Editing a minibinder against a ribonuclease P protein

The starting design is a 72-residue helical minibinder that rests two of its helices against its target, the protein component of ribonuclease P from Puniceispirillum.

Target sequence: MSDKHIITSRPGFIRARNHGEKAISKGVIIQAVRRDGADWRYGLTATKKIGNAVTRNRVKRRLRVIAKQVLAPIAMSGVDYVLIGRATTATSSFDELVTEVKKSLRYLHRKLGEAEK

Starting binder sequence: MDFDEMFEDLIDIGAEYPGPEGQVSFMKAFAKKYGKFFASSELFKEIAENPLDYNVHELFNLIVKAYNELEQ

Predicted starting complex, target first:
């Protein structure tokens, strides 16, 4: 994997959790937080309640597709995004996930714009 | 209190109660499990008493903020 936007370190995930603005939907939770720098980044994780590795890997795979197809085209410069999957991430239709993520990103980008000003 | 456990419960509760009636049910469900921890939080008291003044995303974020204020 050669994704230059991916968050690879624990501090990046912790910062988004502690300070990020959050949007909630049935299939995905998205955290967004500004940081110094011009590039955007994203991280993928799943709730600990999922438990088994097969489901966790399926969740992360589906979120990676969403990050590339939905998040990347509209990601804001200097923003870290963390996508958190739930069990429903593995079972919801892809179209439902896309719709939810688009709505969540619109909310988050509005909130980040308000905080900046 | 374990933030990770609280946060995952908060995620599940938030995902279960969308929409206008969802805010009341969301805050009731969360306060039933975690209300004692937040007893001294004026921010938590505000959103628990006035859940319809906020959307579900705002309630979620304000609960996290209230937790952070208590744990400083």
């Amino acid at each position: 994997m050669s994704d230059k936007h991916i968050i690879t370190s624990r501090p990046g995930f912790i910062r988004a959790r502690n300070h990020g603005e959050k949007a909630i939907s049935k299939g995905v939770i998205i955290q967004a937080v500004r940081r110094d720098g011009a590039d955007w980044r994203y991280g993928l994780t799943a709730t600990k309640k999922i438990g088994n590795a097969v489901t966790r890997n399926r969740v992360k795979r589906r979120l990676r597709v969403i990050a590339k197809q939905v998040l990347a085209p509209i990601a804001m410069s200097g923003v870290d995004y963390v996508l958190i999957g739930r069990a429903t991430t593995a079972t919801s239709s892809f179209d439902e996930l896309v719709t939810e993520v688009k709505k969540s990103l619109r909310y988050l980008h509005r909130k980040l714009g308000e905080a900046e000003k | 209190m374990d933030f990770d456990e609280m946060f995952e419960d908060l995620i599940d509760i938030g995902a279960e109660y969308p929409g206008p009636e969802g805010q009341v049910s969301f805050m009731k469900a969360f306060a039933k499990k975690y209300g004692k921890f937040f007893a001294s939080s004026e921010l938590f008291k505000e959103i628990a008493e006035n859940p319809l003044d906020y959307n579900v995303h705002e309630l979620f974020n304000l609960i996290v903020k209230a937790y952070n204020e208590l744990e400083q």

Every structure and binding effect described here is computed rather than measured.

Binder helix 1 faces a positively charged part of the target. Its Asp4 forms a salt bridge with target Arg17, Asp9 with target Lys49, and Asp12 with target Lys49 and Arg86, while its Glu8 hydrogen-bonds to the backbone of target Lys48. Among these acids, binder Phe3, Phe7, Ile11 and Ala15 supply nonpolar contacts. On helix 4, binder His57, Phe60 and Asn61 lie along the target strand from Glu21 to Ile24, and binder Glu58 pairs with target Lys111.

Each mutant is made by editing the baseline, meaning the best binder so far.

1. Q: Would you expect p.Ser25Asp to destabilise the binder–target complex? A: No, predicted stability stays about the same. Binder position 25 is on helix 2, where neither serine nor aspartate keeps in contact with the target, so the added charge has no partner across the interface. The starting design remains the baseline.

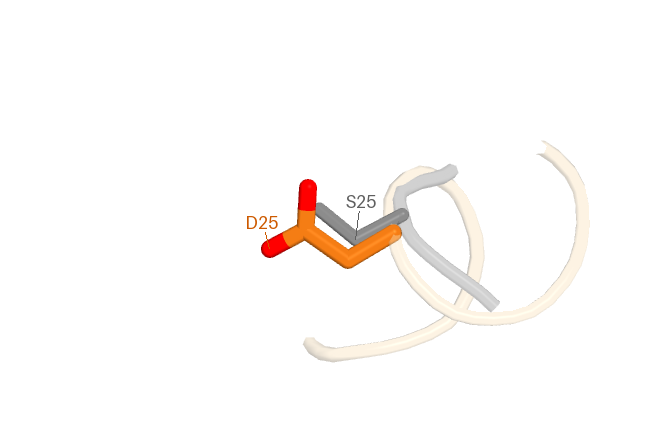
The p.Ser25Asp edit, with the old side chain gray and the new one orange; target residues, blue in close-ups, are too distant to appear here. In every panel, a dashed line is a polar contact in that particular model; the description keeps to bonds found in a majority of the models.

2. Q: Where does p.Glu8Asp with p.Asp12Asn belong: stronger binder, weaker binder, or no change? A: A much weaker binder, by prediction. In the baseline, binder Glu8 lies against target Thr47 and Lys48, and binder Asp12 bridges target Lys49 and Arg86. The mutant cannot be placed reliably on the target. Shortening one acid and neutralising the other could each disrupt helix 1's contacts, but their effects cannot be separated. Neither edit is kept.

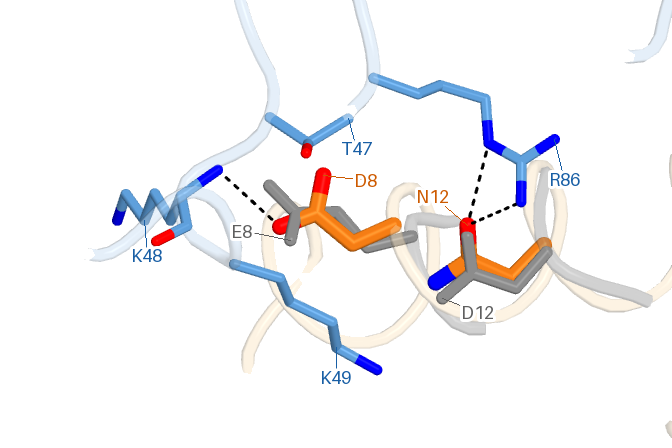
The p.Glu8Asp and p.Asp12Asn edits beside target Thr47, Lys48, Lys49 and Arg86.

3. Q: After p.Glu46Lys, does binding to the target go down? A: No, predicted binding goes up instead. Binder position 46, on helix 3, has no lasting target contact before or after the charge reversal, so its contacts do not explain the gain. Lys46 becomes part of the baseline.

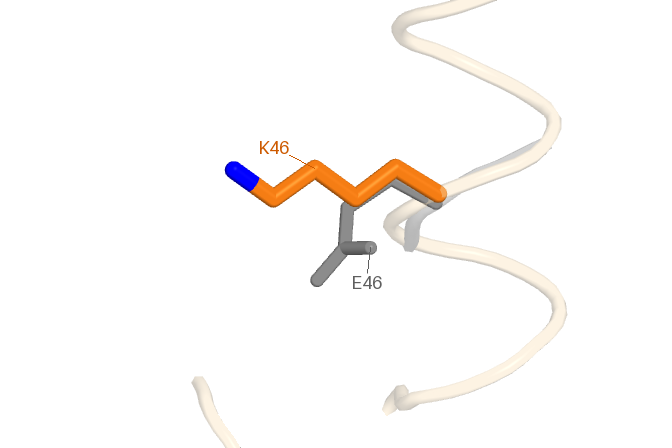
The p.Glu46Lys edit, with no target residue near enough to draw.

4. Q: What does p.Phe3Leu do to the strength of the complex? A: It is predicted to weaken it. Binder Phe3, early in helix 1, rests against target Arg17, and leucine does too. A flat aromatic ring may suit arginine's planar, charged end better than a branched aliphatic group does. The baseline keeps Phe3.

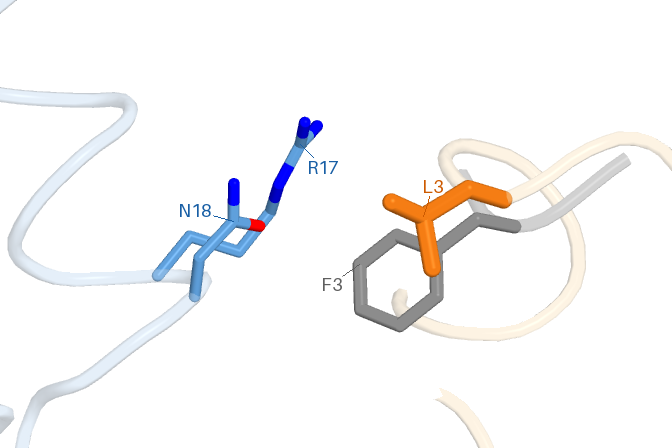
The p.Phe3Leu edit beside target Arg17 and Asn18.

5. Q: How is binding affected by p.Asp9Thr? A: Very negatively, in the model. Binder Asp9 on helix 1 forms a salt bridge with target Lys49, whereas neutral threonine finds no steady partner. Binder Asp12 gains some packing against that lysine, but this apparently cannot replace the lost charge pair. Asp9 stays.

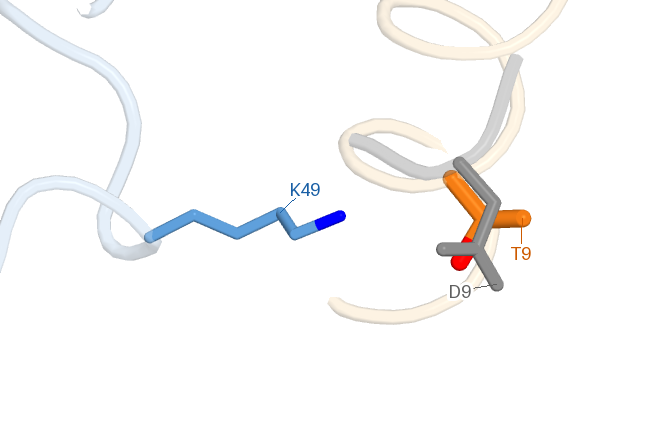
The p.Asp9Thr edit beside target Lys49.

6. Q: Does p.Asp12Tyr impair binding to the target? A: Yes, predicted binding is impaired. The tyrosine hydrogen-bonds to target Thr47 and lies against Thr47, Lys49 and Arg86, but both of the aspartate's salt bridges disappear. Binder Asp4 also loses a bridge it makes to target Lys48 in the baseline, and binder Ile11 loses touch with target Arg86. Charge pairing seems worth more here than added surface, and Asp12 stays.

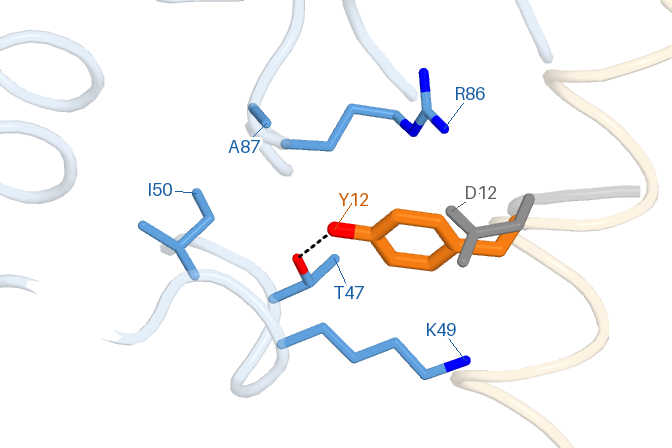
The p.Asp12Tyr edit among target Thr47, Lys49, Ile50, Arg86 and Ala87.

7. Q: Would you expect p.Asp9Glu with p.Asp12Asn to destabilise the complex? A: Yes, the complex is predicted to be greatly destabilised. Both binder aspartates pair with target Lys49 in the baseline, and Asp12 also reaches target Arg86. The mutant has no dependable docked arrangement. Lengthening one acid while neutralising its neighbour plausibly upsets this network, though neither edit is tested alone. Both are dropped.

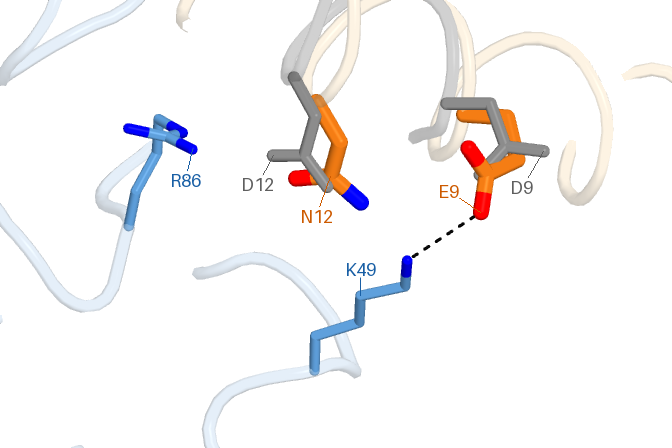
The p.Asp9Glu and p.Asp12Asn edits beside target Lys49 and Arg86.

8. Q: Which bin fits p.Glu8Arg: stronger binder, weaker binder, or no change? A: A far weaker predicted binder. Binder Glu8 nestles against target Thr47, Lys48 and Lys49, hydrogen-bonding to the backbone of both lysines. With arginine, the binder's placement becomes uncertain. A carboxylate can accept hydrogen bonds from backbone amides; arginine's side chain cannot, and it probably repels the lysines too. Glu8 stays.

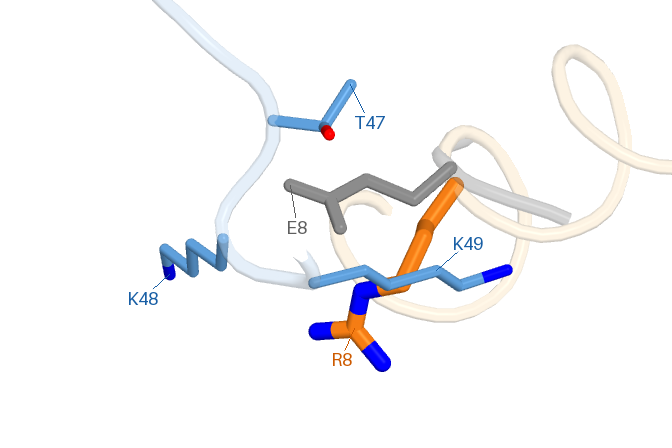
The p.Glu8Arg mutant laid onto the baseline's pose, with target Thr47, Lys48 and Lys49.

9. Q: After p.Asp4Ser and p.His57Glu together, does binding fall? A: Yes, computed binding falls sharply. Binder Asp4 bridges target Arg17 and Lys48. On helix 4, binder His57 touches target Ala23, Ile24 and Tyr107 and hydrogen-bonds to the Ile24 backbone. No trustworthy bound structure emerges for the mutant. The cause could be the missing charge on helix 1, an acid in a fairly nonpolar site, or both. The baseline is unchanged.

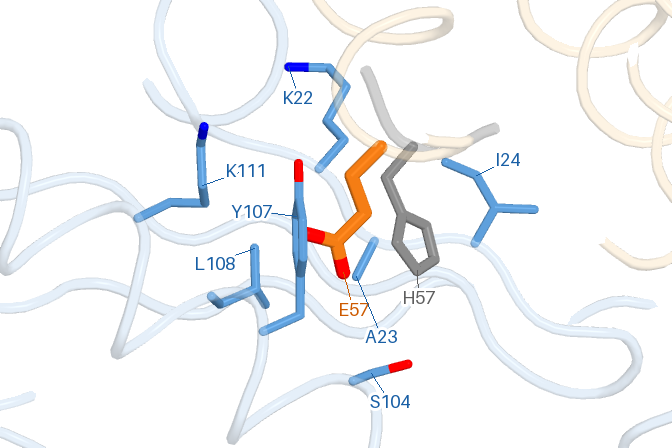
The p.His57Glu edit laid onto the baseline's pose, with target residues including Ala23, Ile24, Tyr107 and Lys111.

10. Q: What do p.Ala15Ile and p.Phe60Leu together do to the strength of the complex? A: They weaken it greatly, according to the prediction. Binder Ala15 on helix 1 sits against target Arg86, and binder Phe60 on helix 4 covers target Lys22 and Ile24. The mutant's position is too uncertain to give new contacts. Isoleucine may crowd the first site, or leucine may underfill the second. Neither is carried forward.

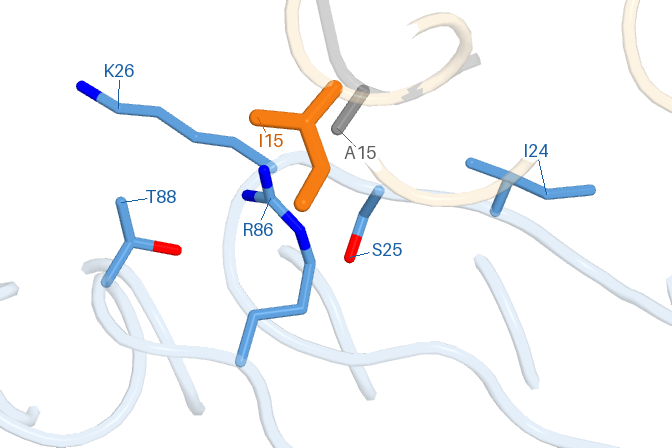
The p.Ala15Ile edit laid onto the baseline's pose, with target Ile24, Ser25, Lys26, Arg86 and Thr88.

11. Q: How is binding affected by p.Phe7Tyr? A: Hardly at all, in the model. Binder Phe7 on helix 1 contacts target Lys22 and Ile84. Tyrosine keeps the Lys22 contact, trades Ile84 for target Arg17, and hydrogen-bonds to target Gln31. The new interactions may roughly offset the lost nonpolar one. The baseline retains Phe7.

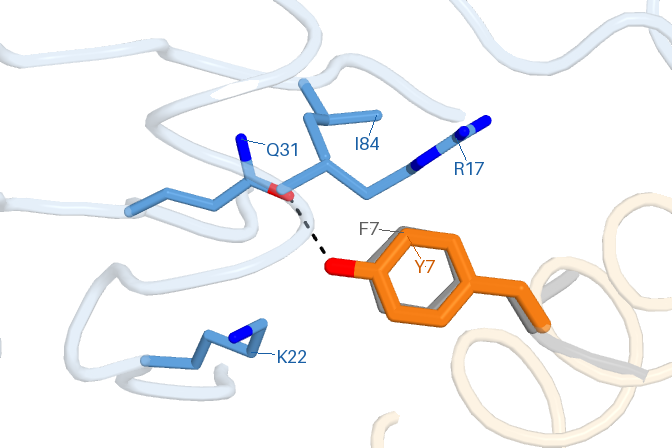
The p.Phe7Tyr edit among target Arg17, Lys22, Gln31 and Ile84.

12. Q: Does p.Leu62Lys with p.Asn68His impair binding? A: No, the pair improves predicted binding. Both sit on binder helix 4. Position 62 makes no sustained target contact with either side chain, and position 68 only grazes target Asn18 before and after. These contacts leave the gain unexplained, and neither edit can be credited alone. Both join Lys46 in the baseline.

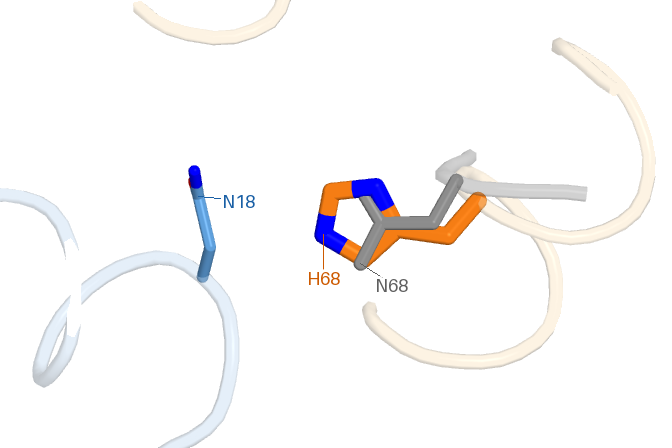
The p.Asn68His edit beside target Asn18.

13. Q: Would you expect p.Phe37Tyr to destabilise the complex? A: No, modelled stability is about the same. Binder position 37 on helix 2 does not steadily engage the target with either ring, so the extra hydroxyl presumably has little to offer the interface. Phe37 stays.

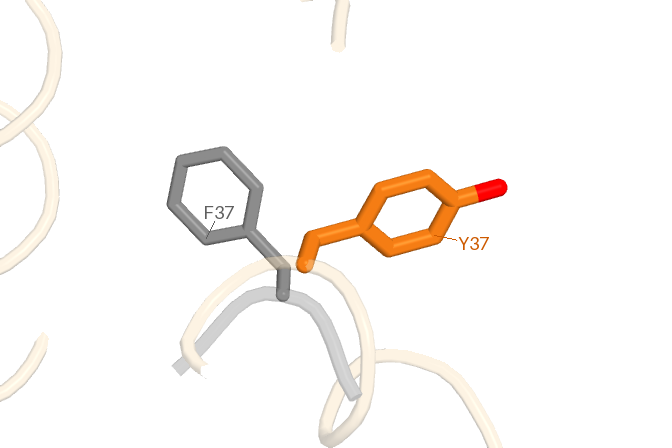
The p.Phe37Tyr edit, with no target residue close enough to show.

14. Q: Does p.Glu5Asp count as a stronger binder, a weaker binder, or no change? A: Essentially no predicted change. Binder Glu5 on helix 1 has no regular target partner. Aspartate there forms a salt bridge with target Lys48, but binder Asp4 loses its own bridge to that lysine. One charge pair appears simply to replace another, and the edit is not kept.

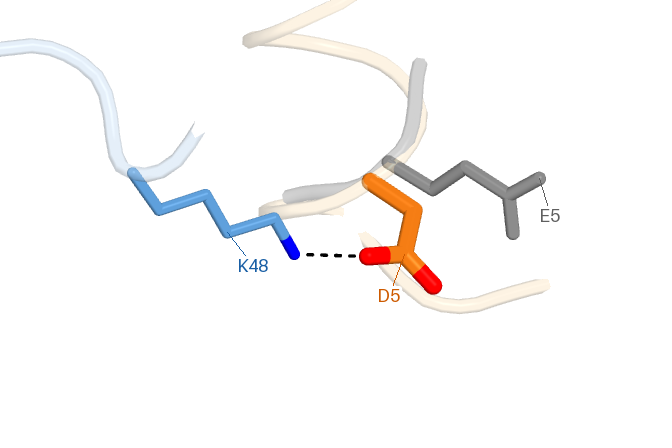
The p.Glu5Asp edit beside target Lys48.

15. Q: With p.Glu8Trp and p.Ile11His, does binding go down? A: Yes, predicted binding drops steeply. In the baseline, binder Glu8 hydrogen-bonds to the backbone of target Lys48, and binder Ile11 fits against target Ile29, Thr47 and Arg86. The mutant cannot be docked with confidence. A bulky ring replacing the acid and a polar ring replacing the isoleucine could each be responsible. Both edits are discarded.

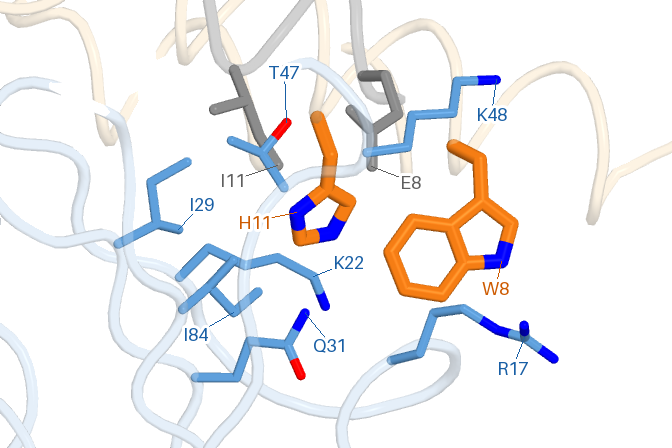
The p.Glu8Trp and p.Ile11His edits, with target residues including Ile29, Thr47, Lys48 and Ile84.

16. Q: What does p.Glu8Phe do to the strength of the complex? A: It is predicted to weaken it severely. Phenylalanine offers neither a negative charge for target Lys48 and Lys49 nor an acceptor for the target backbone, and the bound arrangement is unresolved. Every mutant that replaces binder Glu8 fares much worse, which suggests a need for its carboxylate and perhaps its length. Glu8 remains.

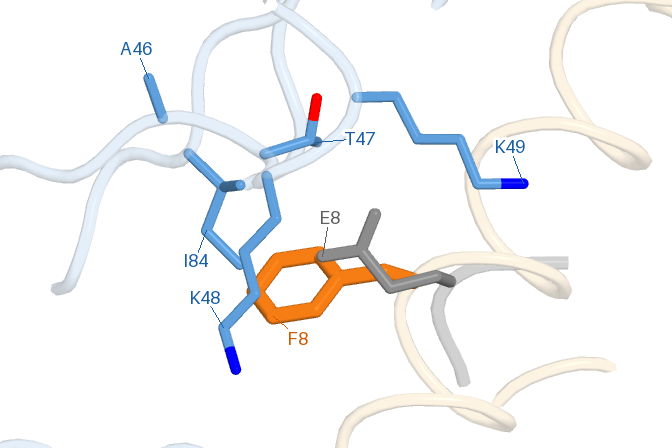
The p.Glu8Phe edit among target Ala46, Thr47, Lys48, Lys49 and Ile84.

17. Q: How is binding affected by p.Phe3Gln? A: Negatively, by prediction. Glutamine gives up the ring's contact with target Arg17 and hydrogen-bonds to target Asn18 instead. Binder His68 also settles against Asn18, while binder Ala15 loses a contact with target Lys26. Since leucine falls short here too, the aromatic ring is probably what matters. Phe3 stays.

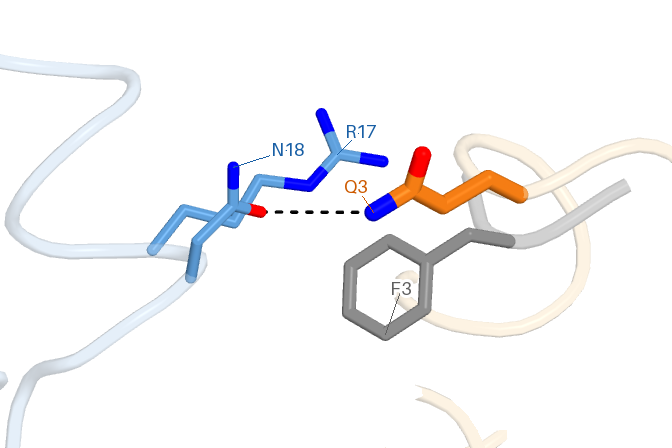
The p.Phe3Gln edit beside target Arg17 and Asn18.

18. Q: Does p.Ile11Ala impair binding? A: Yes, computed binding is badly impaired. Binder Ile11 spans target Ile29, Thr47 and Arg86, but alanine reaches only Ile29, and binder Ala15 parts from target Lys26. Trimming the side chain to a methyl group likely leaves a gap in the interface. Ile11 is retained.

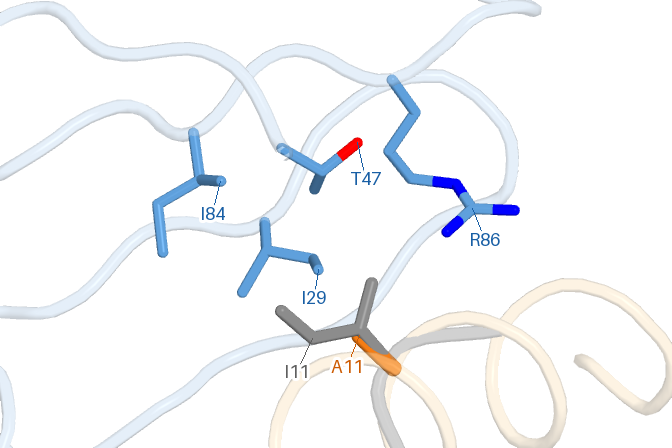
The p.Ile11Ala edit among target Ile29, Thr47, Ile84 and Arg86.

19. Q: Would you expect p.Pro18Ile to destabilise the complex? A: No, the complex is predicted to be stabilised. Binder Pro18, in the loop after helix 1, has no persistent target contact, whereas isoleucine lies against target Ile24 and Ser25. Binder His68 also gains packing against target Asn18. The branched side chain probably extends the nonpolar cover over target Ile24, though freeing the loop from proline's constraint may contribute. Ile18 enters the baseline.

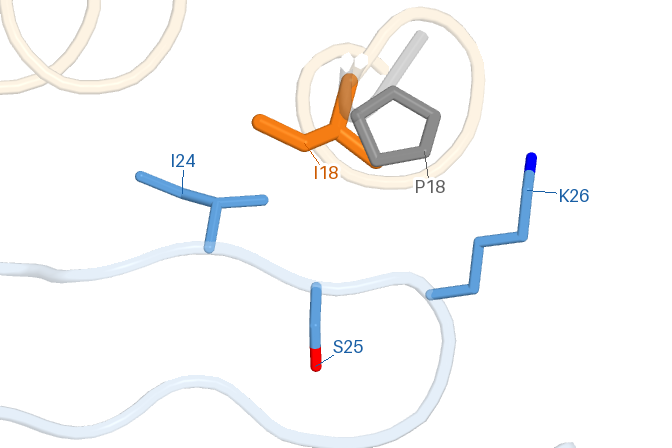
The p.Pro18Ile edit beside target Ile24, Ser25 and Lys26.

The best design overall carries p.Pro18Ile, p.Glu46Lys, p.Leu62Lys and p.Asn68His. Its predicted binding is far better than the starting design's, and its interface is modelled with confidence.

Final binder sequence: MDFDEMFEDLIDIGAEYIGPEGQVSFMKAFAKKYGKFFASSELFKKIAENPLDYNVHELFNKIVKAYHELEQ

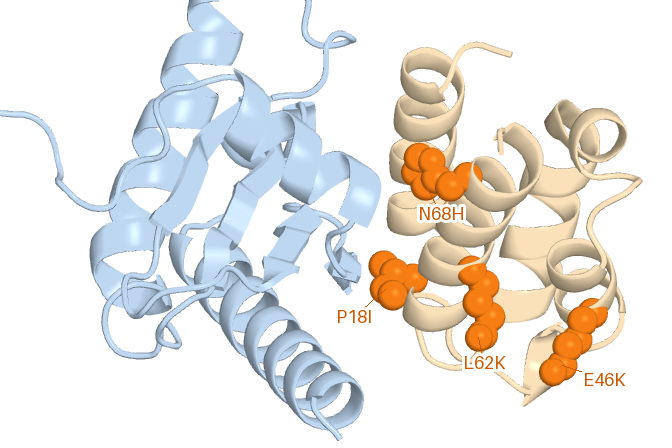
The whole final complex, with the target pale blue, the binder pale orange, and side chains that differ from the start as orange spheres.

For this target, the predictions favor an acidic helix 1 facing target Arg17, Lys48, Lys49 and Arg86. That means glutamate at binder position 8 to meet the target backbone, and aspartates at 9 and 12 for salt bridges. Binder Asp4 adds further bridges, though it is never edited alone. Between the acids, the favored side chains are an aromatic ring at 3 and a substantial nonpolar group such as isoleucine at 11, while phenylalanine and tyrosine serve about equally at 7.

Around target Ile24, the predictions favor isoleucine at binder loop position 18, alongside binder His57 and Phe60. The case for keeping those two rings, and the small binder Ala15, rests on paired edits. Binder Glu58 and Asn61 supply polar contacts that go untested. Binder Lys46 and the pair of Lys62 and His68 are also favored, without a clear structural reason.

The predictions argue against removing or reversing the charges at binder positions 8, 9 and 12, shrinking position 11, or giving up the ring at 3. They also show that a new hydrogen bond or salt bridge need not help when it displaces an existing contact.